# Substitutions in a nanobody directed at acylphosphatase

The target is acylphosphatase from Synechococcus sp.

Target sequence: MSDRVRVHVWIRGRVQGVGFRAHTEAMALHAGVQGWVRNLRDGRVEAVFEGSPAAVEAMLRWCQQGSPGSVVEAIEQRSEPPEGLPTFEIRPTV

Starting nanobody, numbered sequentially rather than by an antibody scheme: EVQLVESGGGLVQAGGSLRLSCVASGITDSHYAPAWYRQPPGNERDWVATIMLDPFVNADSVKGRFTVSRDNAKNTLYLQMNSLEPEDTATYYCWDMIVKIWGQGTLVTVSS

This is the structural model for those sequences.
């Protein structure tokens, strides 16, 4: 019986145009995390990670470093009730 | 110790194609090299493409022209480059996001 957690993040910095969303999806697939990631028109990256506590924690640690060429200045995060997301996807910019 | 070795670079005419390879060796534990970067002479190393289902999430300058694939049995990441342009001239690198290492790079020169 595995616990499932959901963490919603907003990431500020030089995080767009540097492969951040693509690497987030790659890491999520590698770690077995469901959710989504998208760019925001204000320059941030928004993501949701659902999965085991350990897998979600790994995603959060990765987001603090980001992809090569990115600069992560701040991460706001909120815990949310899991939604039961089936996959990980990149969503359209909003 | 994990090592990444890129190959397949060379001189190609504009409009041509090349396929690059990145072979991982010395694997002991977890490793994952999902992405290609490139460094034009005298410039920063920029992200090019990452393995994913939709190649149109790749860098704007290469969207629709470059495709990443992987052969897990050979621990090899590929970059298929089509419709090459002189601005694609650069040293191409793969990057392992788990152990955070680069390969030595392979030079691609696109002549006009």

All structures here are computed, so every effect on binding is a prediction rather than a measurement.

## N58Y

The first candidate replaces Asn58 in the nanobody's CDR2 with tyrosine and is predicted to bind worse. Asn58 has no lasting contact with the target, and the variant cannot be placed reliably, so the contacts do not explain the loss. The starting design remains the running best.

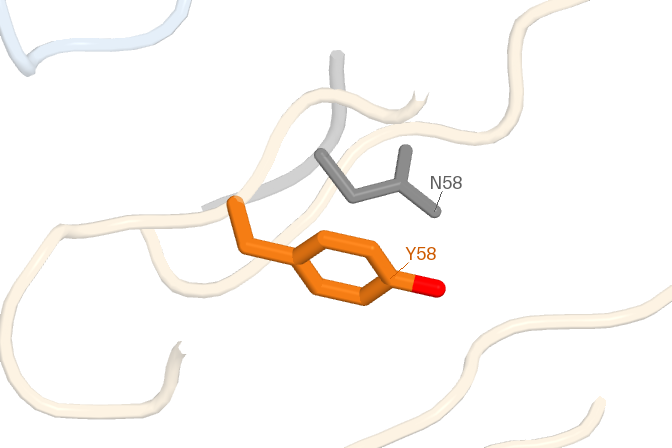
N58Y, with the old side chain gray and the new one orange; target residues, blue in the close-ups, are too distant to appear here. Only one of the repeated predictions is pictured each time, with dashes for its possible hydrogen bonds; the text follows the consensus of the predictions, so the two can differ.

## Y32H

With histidine in place of Tyr32 in CDR1, the modelled interaction gets much weaker. The tyrosine rests against the target's helical residues Ala26 and His30. A smaller, more polar ring may cover them less well, although the variant yields no dependable structure to confirm this.

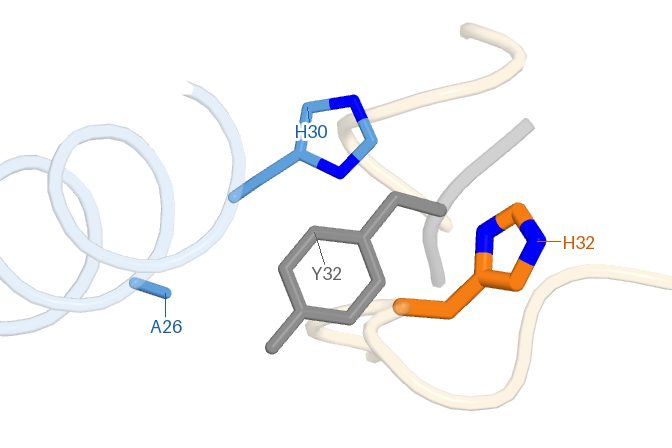
Y32H beside target residues Ala26 and His30.

## P55R

Changing Pro55 in CDR2 to arginine has a positive predicted effect. Proline makes no steady contact, whereas the long, positively charged arginine forms a salt bridge with target Glu25, the likely source of the gain.

Elsewhere, binder Met52 gains contact with target Ala26 as binder Pro34 loses it. Binder Tyr32 leaves target His30, and binder Tyr37 gives up its hydrogen bond to target His23. This candidate becomes the running best.

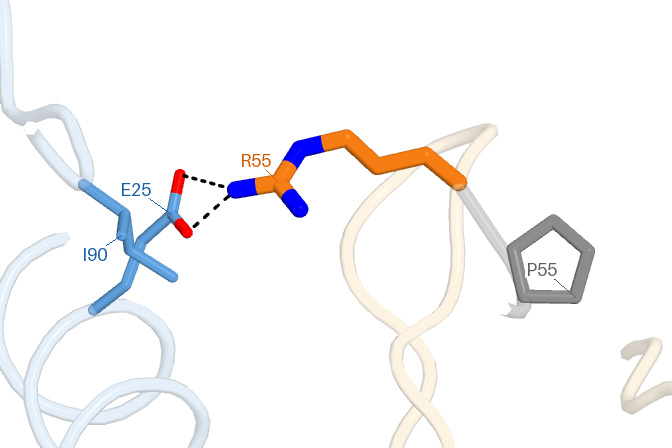
P55R near target Glu25 and Ile90, with the earlier binder superposed on the new pose.

## A35V+L53M

The pairing of A35V in CDR1 with L53M in CDR2 is strongly disfavored by the calculation. In the running best, binder Ala35 lies against target His23 and binder Leu53 against target Leu29. Branched valine may crowd the histidine, or flexible methionine may fit less snugly, but the variant's pose is uncertain and neither substitution is tested alone.

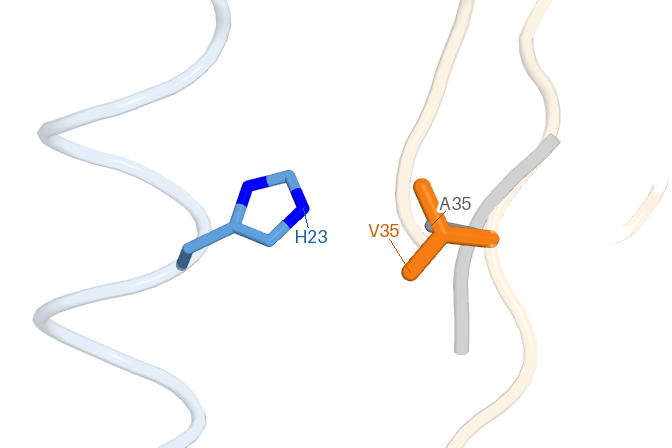
A35V next to target His23.

## M97I+K100R

A candidate carrying M97I and K100R, both in CDR3, is predicted to bind better. Binder Ile97 keeps methionine's packing against target His23, Met27 and Trp62, but not Ala26. Binder Lys100 donates a hydrogen bond to target Gln65; arginine instead lies along that residue and bonds to the backbone of target Gly66. Framework Trp47 loses contact with target His23.

Arginine's broad guanidinium group can pack and donate hydrogen bonds at once, though this comparison cannot apportion the gain. Both substitutions are carried forward.

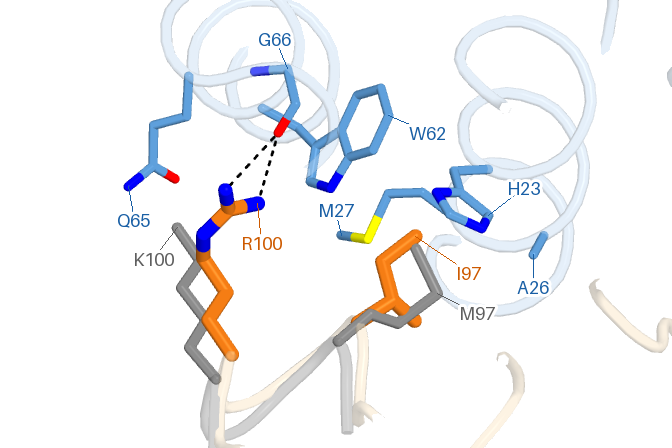
M97I+K100R among target His23, Ala26, Met27, Trp62, Gln65 and Gly66.

## W95E+I98T

For W95E and I98T together in CDR3, the predicted effect is strongly negative. Binder Trp95 covers target His23 and Pro68, while binder Ile98 meets target Met27 and His30. No reliable complex emerges for the variant. Putting a charge and a small polar group in place of these hydrophobic side chains plausibly removes useful packing.

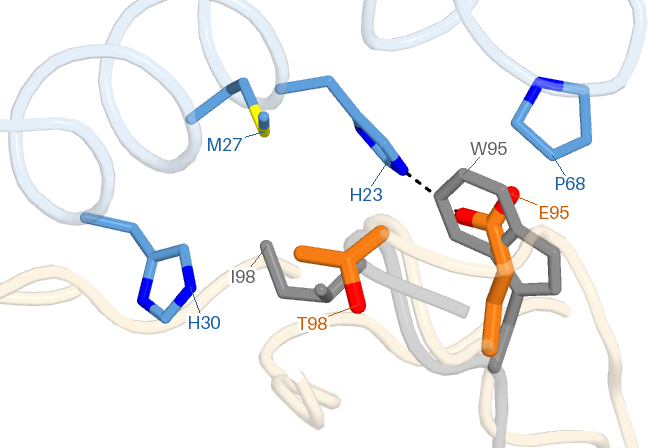
W95E+I98T with target His23, Met27, His30 and Pro68.

## W95M+R100W

The modelled interaction gets much weaker when CDR3 takes W95M and R100W. Binder Met95 still reaches target Pro68 but no longer His23. Binder Trp100 spreads over target Gln65, Ser67 and Pro68, without arginine's bond to the Gly66 backbone.

Binder Thr50 also loses its packing and hydrogen bond with target His23, and binder Tyr37 switches its hydrogen bond from the target's Pro68 backbone to His23. The new aromatic surface apparently cannot offset these losses.

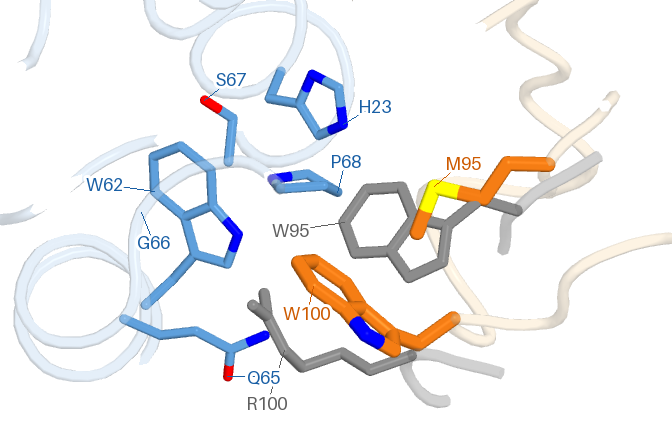
W95M+R100W with target His23, Gln65, Gly66, Ser67 and Pro68.

## M52I+R55I

Placing isoleucine at CDR2 positions 52 and 55 gives a candidate predicted to bind far worse. Binder Met52 sits against target Glu25 and Ala26, and binder Arg55 pairs with that glutamate. The variant's placement is unresolved, but isoleucine cannot form the salt bridge, and its branching may fit poorly at position 52.

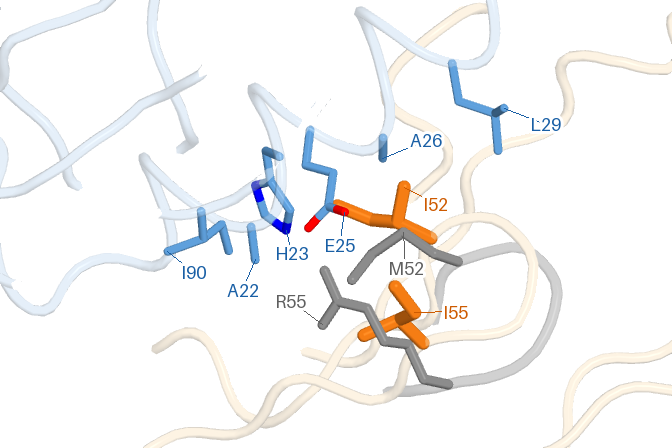
M52I+R55I superposed on the earlier pose, near target Ala22, Glu25, Ala26, Leu29 and Ile90.

## R100K

Returning CDR3 position 100 to lysine is strongly disfavored by the calculation. Lysine recovers its hydrogen bond to target Gln65 but lacks arginine's packing there and its bond to the target's Gly66 backbone. Because binder Ile97 stays in place, this candidate isolates the value of arginine and suggests that it drives the gain from M97I+K100R.

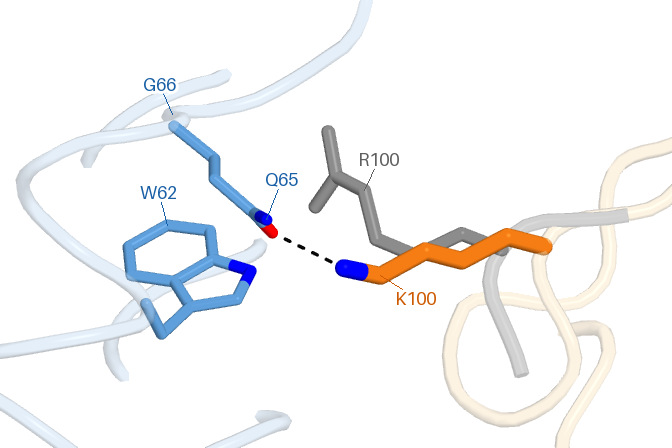
R100K beside target Trp62, Gln65 and Gly66.

## I98N

Asparagine at CDR3 position 98 has a negative predicted effect. Isoleucine touches target Met27 and His30, whereas asparagine retains only His30. A polar amide is probably a poor partner for the hydrophobic methionine side chain.

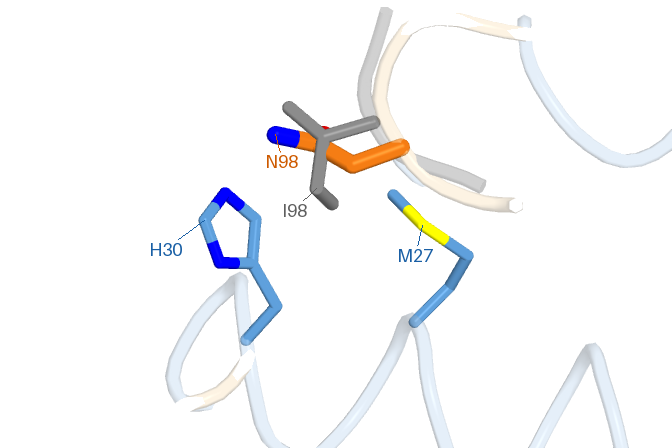
I98N facing target Met27 and His30.

## I98E

With glutamate at the same CDR3 position, the nanobody is predicted to bind worse. Binder Glu98 forms a hydrogen bond with target His30 but loses the packing against Met27. Meanwhile, binder Trp47 gains contact with target His23, and binder Thr50 leaves target Ala22. The hydrogen bond seems not to repay the lost nonpolar contact, and isoleucine is retained.

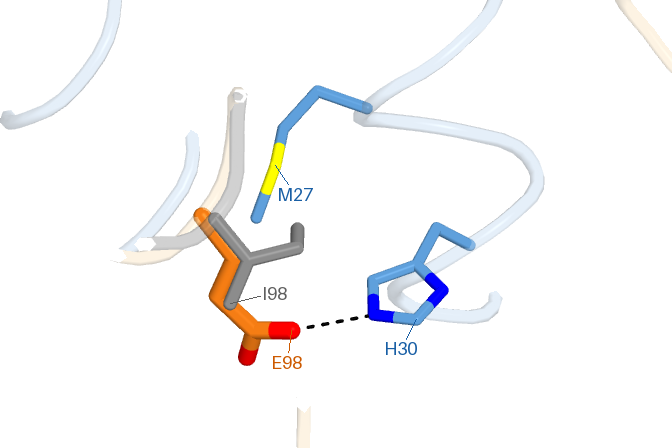
I98E alongside target Met27 and His30.

## R55L+V57L

Leucines at CDR2 positions 55 and 57 make the modelled interaction much weaker. They replace the arginine that pairs with target Glu25 and the valine that rests on target Ala22, and the resulting pose is too uncertain to interpret. Loss of the salt bridge is a likely contributor, as with M52I+R55I, although extra bulk at position 57 may also matter.

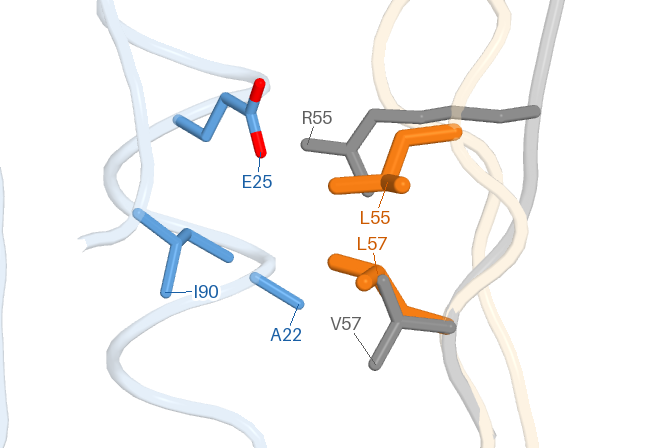
R55L+V57L superposed on the earlier pose, with target Ala22, Glu25 and Ile90.

## I97H

The predicted effect of I97H in CDR3 is strongly negative. Histidine hydrogen-bonds to target His23 and lies against it and Ala26, abandoning isoleucine's contacts with target Met27 and Trp62. Binder Met52 gains contact with target Ala22, but binder Tyr37 loses its bond to the target's Pro68 backbone, and binder Thr50 loses both bonding and packing with target His23. This site appears to need a nonpolar side chain that leaves neighboring hydrogen bonds undisturbed.

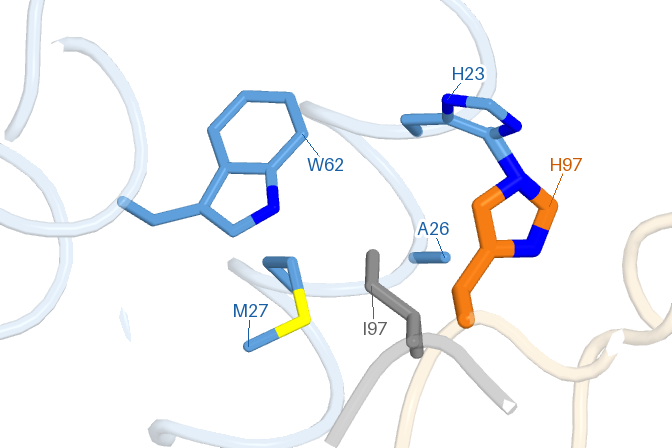
I97H among target His23, Ala26, Met27 and Trp62.

## M52A

Shortening Met52 in CDR2 to alanine is favored by the calculation. Despite its size, alanine preserves the contacts with target Glu25 and Ala26. Binder Pro34 now meets target Ala26, and binder Trp47 meets target His23, suggesting that less bulk lets the nanobody settle closer to the helix. M52A joins the running best.

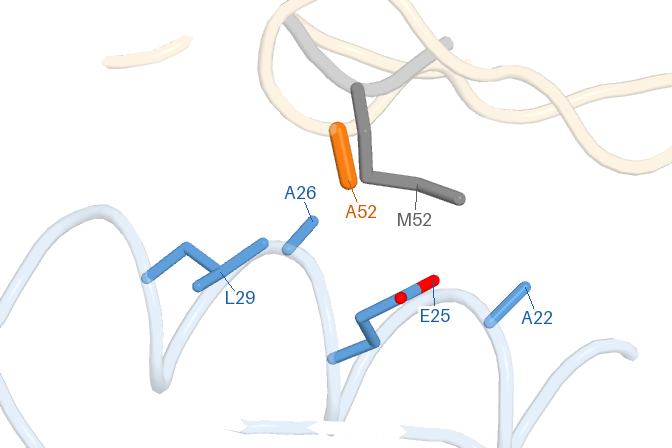
M52A opposite target Ala22, Glu25, Ala26 and Leu29.

## F56K+V57N

When F56K and V57N enter CDR2 together, the modelled interaction gets stronger. Position 56 has no persistent target contact with either side chain. Binder Asn57 keeps valine's packing against target Ala22 and adds a hydrogen bond to Glu25. Binder Arg55 gains packing against target Glu25 and Leu29 and a hydrogen bond to Thr87, while binder Pro34 and Ala52 lose contact with target Ala26 and Glu25, respectively.

A richer polar network around the glutamate could explain the gain, but an indirect contribution from the lysine cannot be excluded. Both substitutions are carried forward.

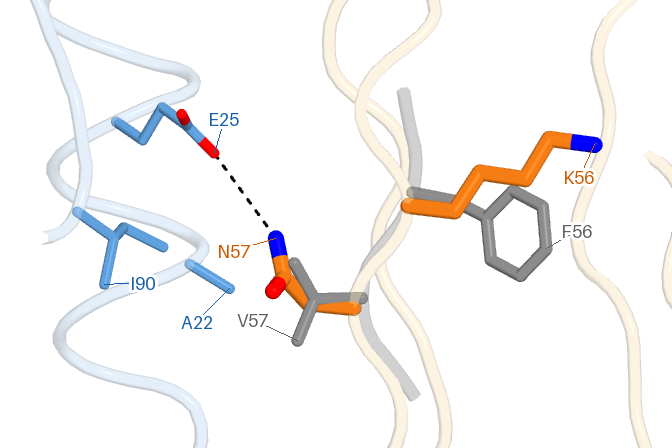
F56K+V57N with target Ala22, Glu25 and Ile90.

## Y32D+N58Y

Combining Y32D in CDR1 with N58Y in CDR2 leaves predicted binding about the same. Aspartate gives up tyrosine's packing against target Ala26 and His30, and position 58 still has no steady partner. Framework Glu44 gains a salt bridge with target Arg14, while binder Ile98 loses contact with target Met27. These changes may offset one another, and neither substitution is kept.

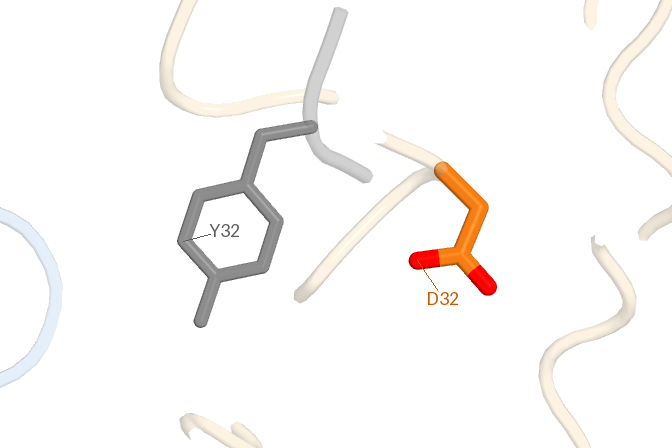
Y32D with the earlier binder superposed on the new pose and no target residue near enough to draw.

## R55Y

A candidate with tyrosine at CDR2 position 55 is predicted to bind worse. The ring preserves packing against target Glu25 and Leu29, and binder Ala52 regains contact with that glutamate. However, the salt bridge disappears, along with the hydrogen bonds to target Thr87 and the Phe88 backbone. Arginine's charge and hydrogen bonding therefore seem to matter beyond the surface it covers.

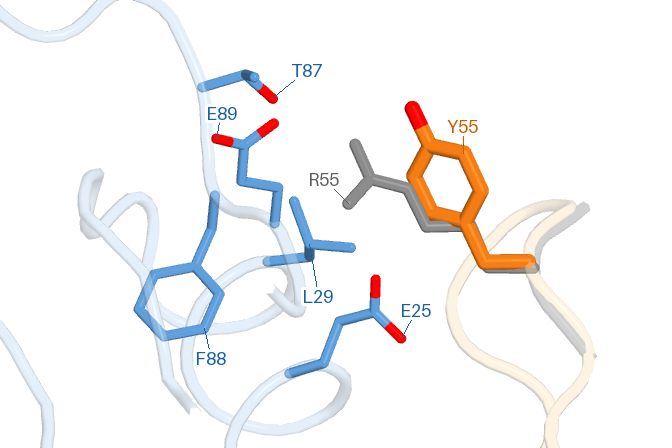
R55Y near target Glu25, Leu29, Thr87, Phe88 and Glu89.

## Y32D

On its own, Y32D in CDR1 has a roughly neutral predicted effect. Aspartate only grazes target His30, where tyrosine covers both His30 and Ala26. Binder Ala33 takes up contact with target Ala26, perhaps compensating, while binder Thr50 leaves target Ala22. The running best is unchanged.

Comparison with Y32D+N58Y suggests that N58Y also matters little here. The earlier losses from Y32H and N58Y may thus depend on the starting background or, at position 32, on the particular replacement; the contacts do not settle this.

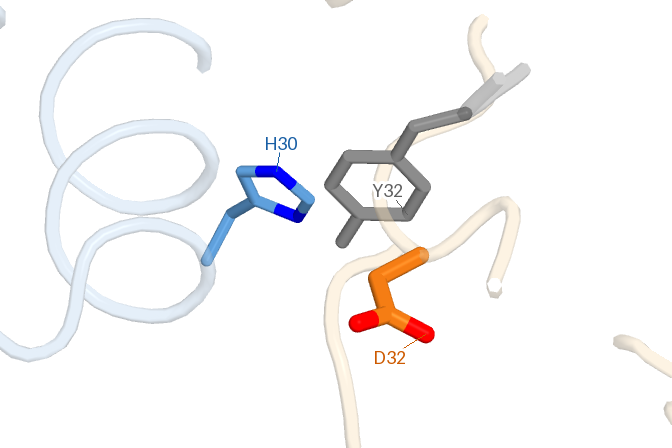
Y32D beside target His30, with the earlier binder superposed on the new pose.

## The resulting design

The best design overall carries M52A+P55R+F56K+V57N+M97I+K100R. It is predicted to bind far better than the starting nanobody, and its interface is modelled with confidence.

Final sequence: EVQLVESGGGLVQAGGSLRLSCVASGITDSHYAPAWYRQPPGNERDWVATIALDRKNNADSVKGRFTVSRDNAKNTLYLQMNSLEPEDTATYYCWDIIVRIWGQGTLVTVSS

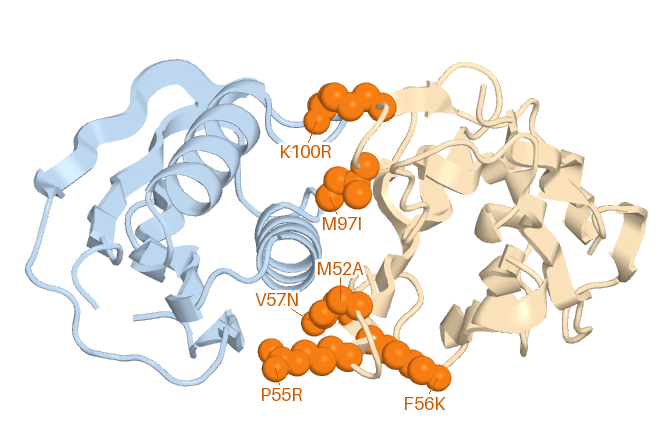
The whole final complex, with the target pale blue, the binder pale orange and the side chains that differ from the start as orange spheres.

## What the target asks of a binder

The predictions favor nonpolar coverage of the target helix spanning Ala22 to His30 and of nearby Trp62 and Pro68. In CDR3, this means a large aromatic at position 95 over target His23 and Pro68, and aliphatic side chains at 97 and 98 against target Met27. Binder Ala35, Tyr37, Trp47 and Trp102 extend this surface, and binder Thr50 hydrogen-bonds to target His23.

Around that patch, the calculation favors specific polar contacts. Binder Arg55 pairs with target Glu25 and reaches Thr87 and the Phe88 backbone, while binder Arg100 engages target Gln65 and the Gly66 backbone. A small residue suits binder position 52, and asparagine at 57 is favored together with lysine at 56. Positions 32 and 58 appear more tolerant in the final background.

The predictions argue against replacing either arginine, even with lysine at 100, and against polar side chains at 97 or 98, even when they add a hydrogen bond. Replacing binder Trp95, or changing binder Ala35 and Leu53, is also disfavored, although that evidence comes only from paired substitutions.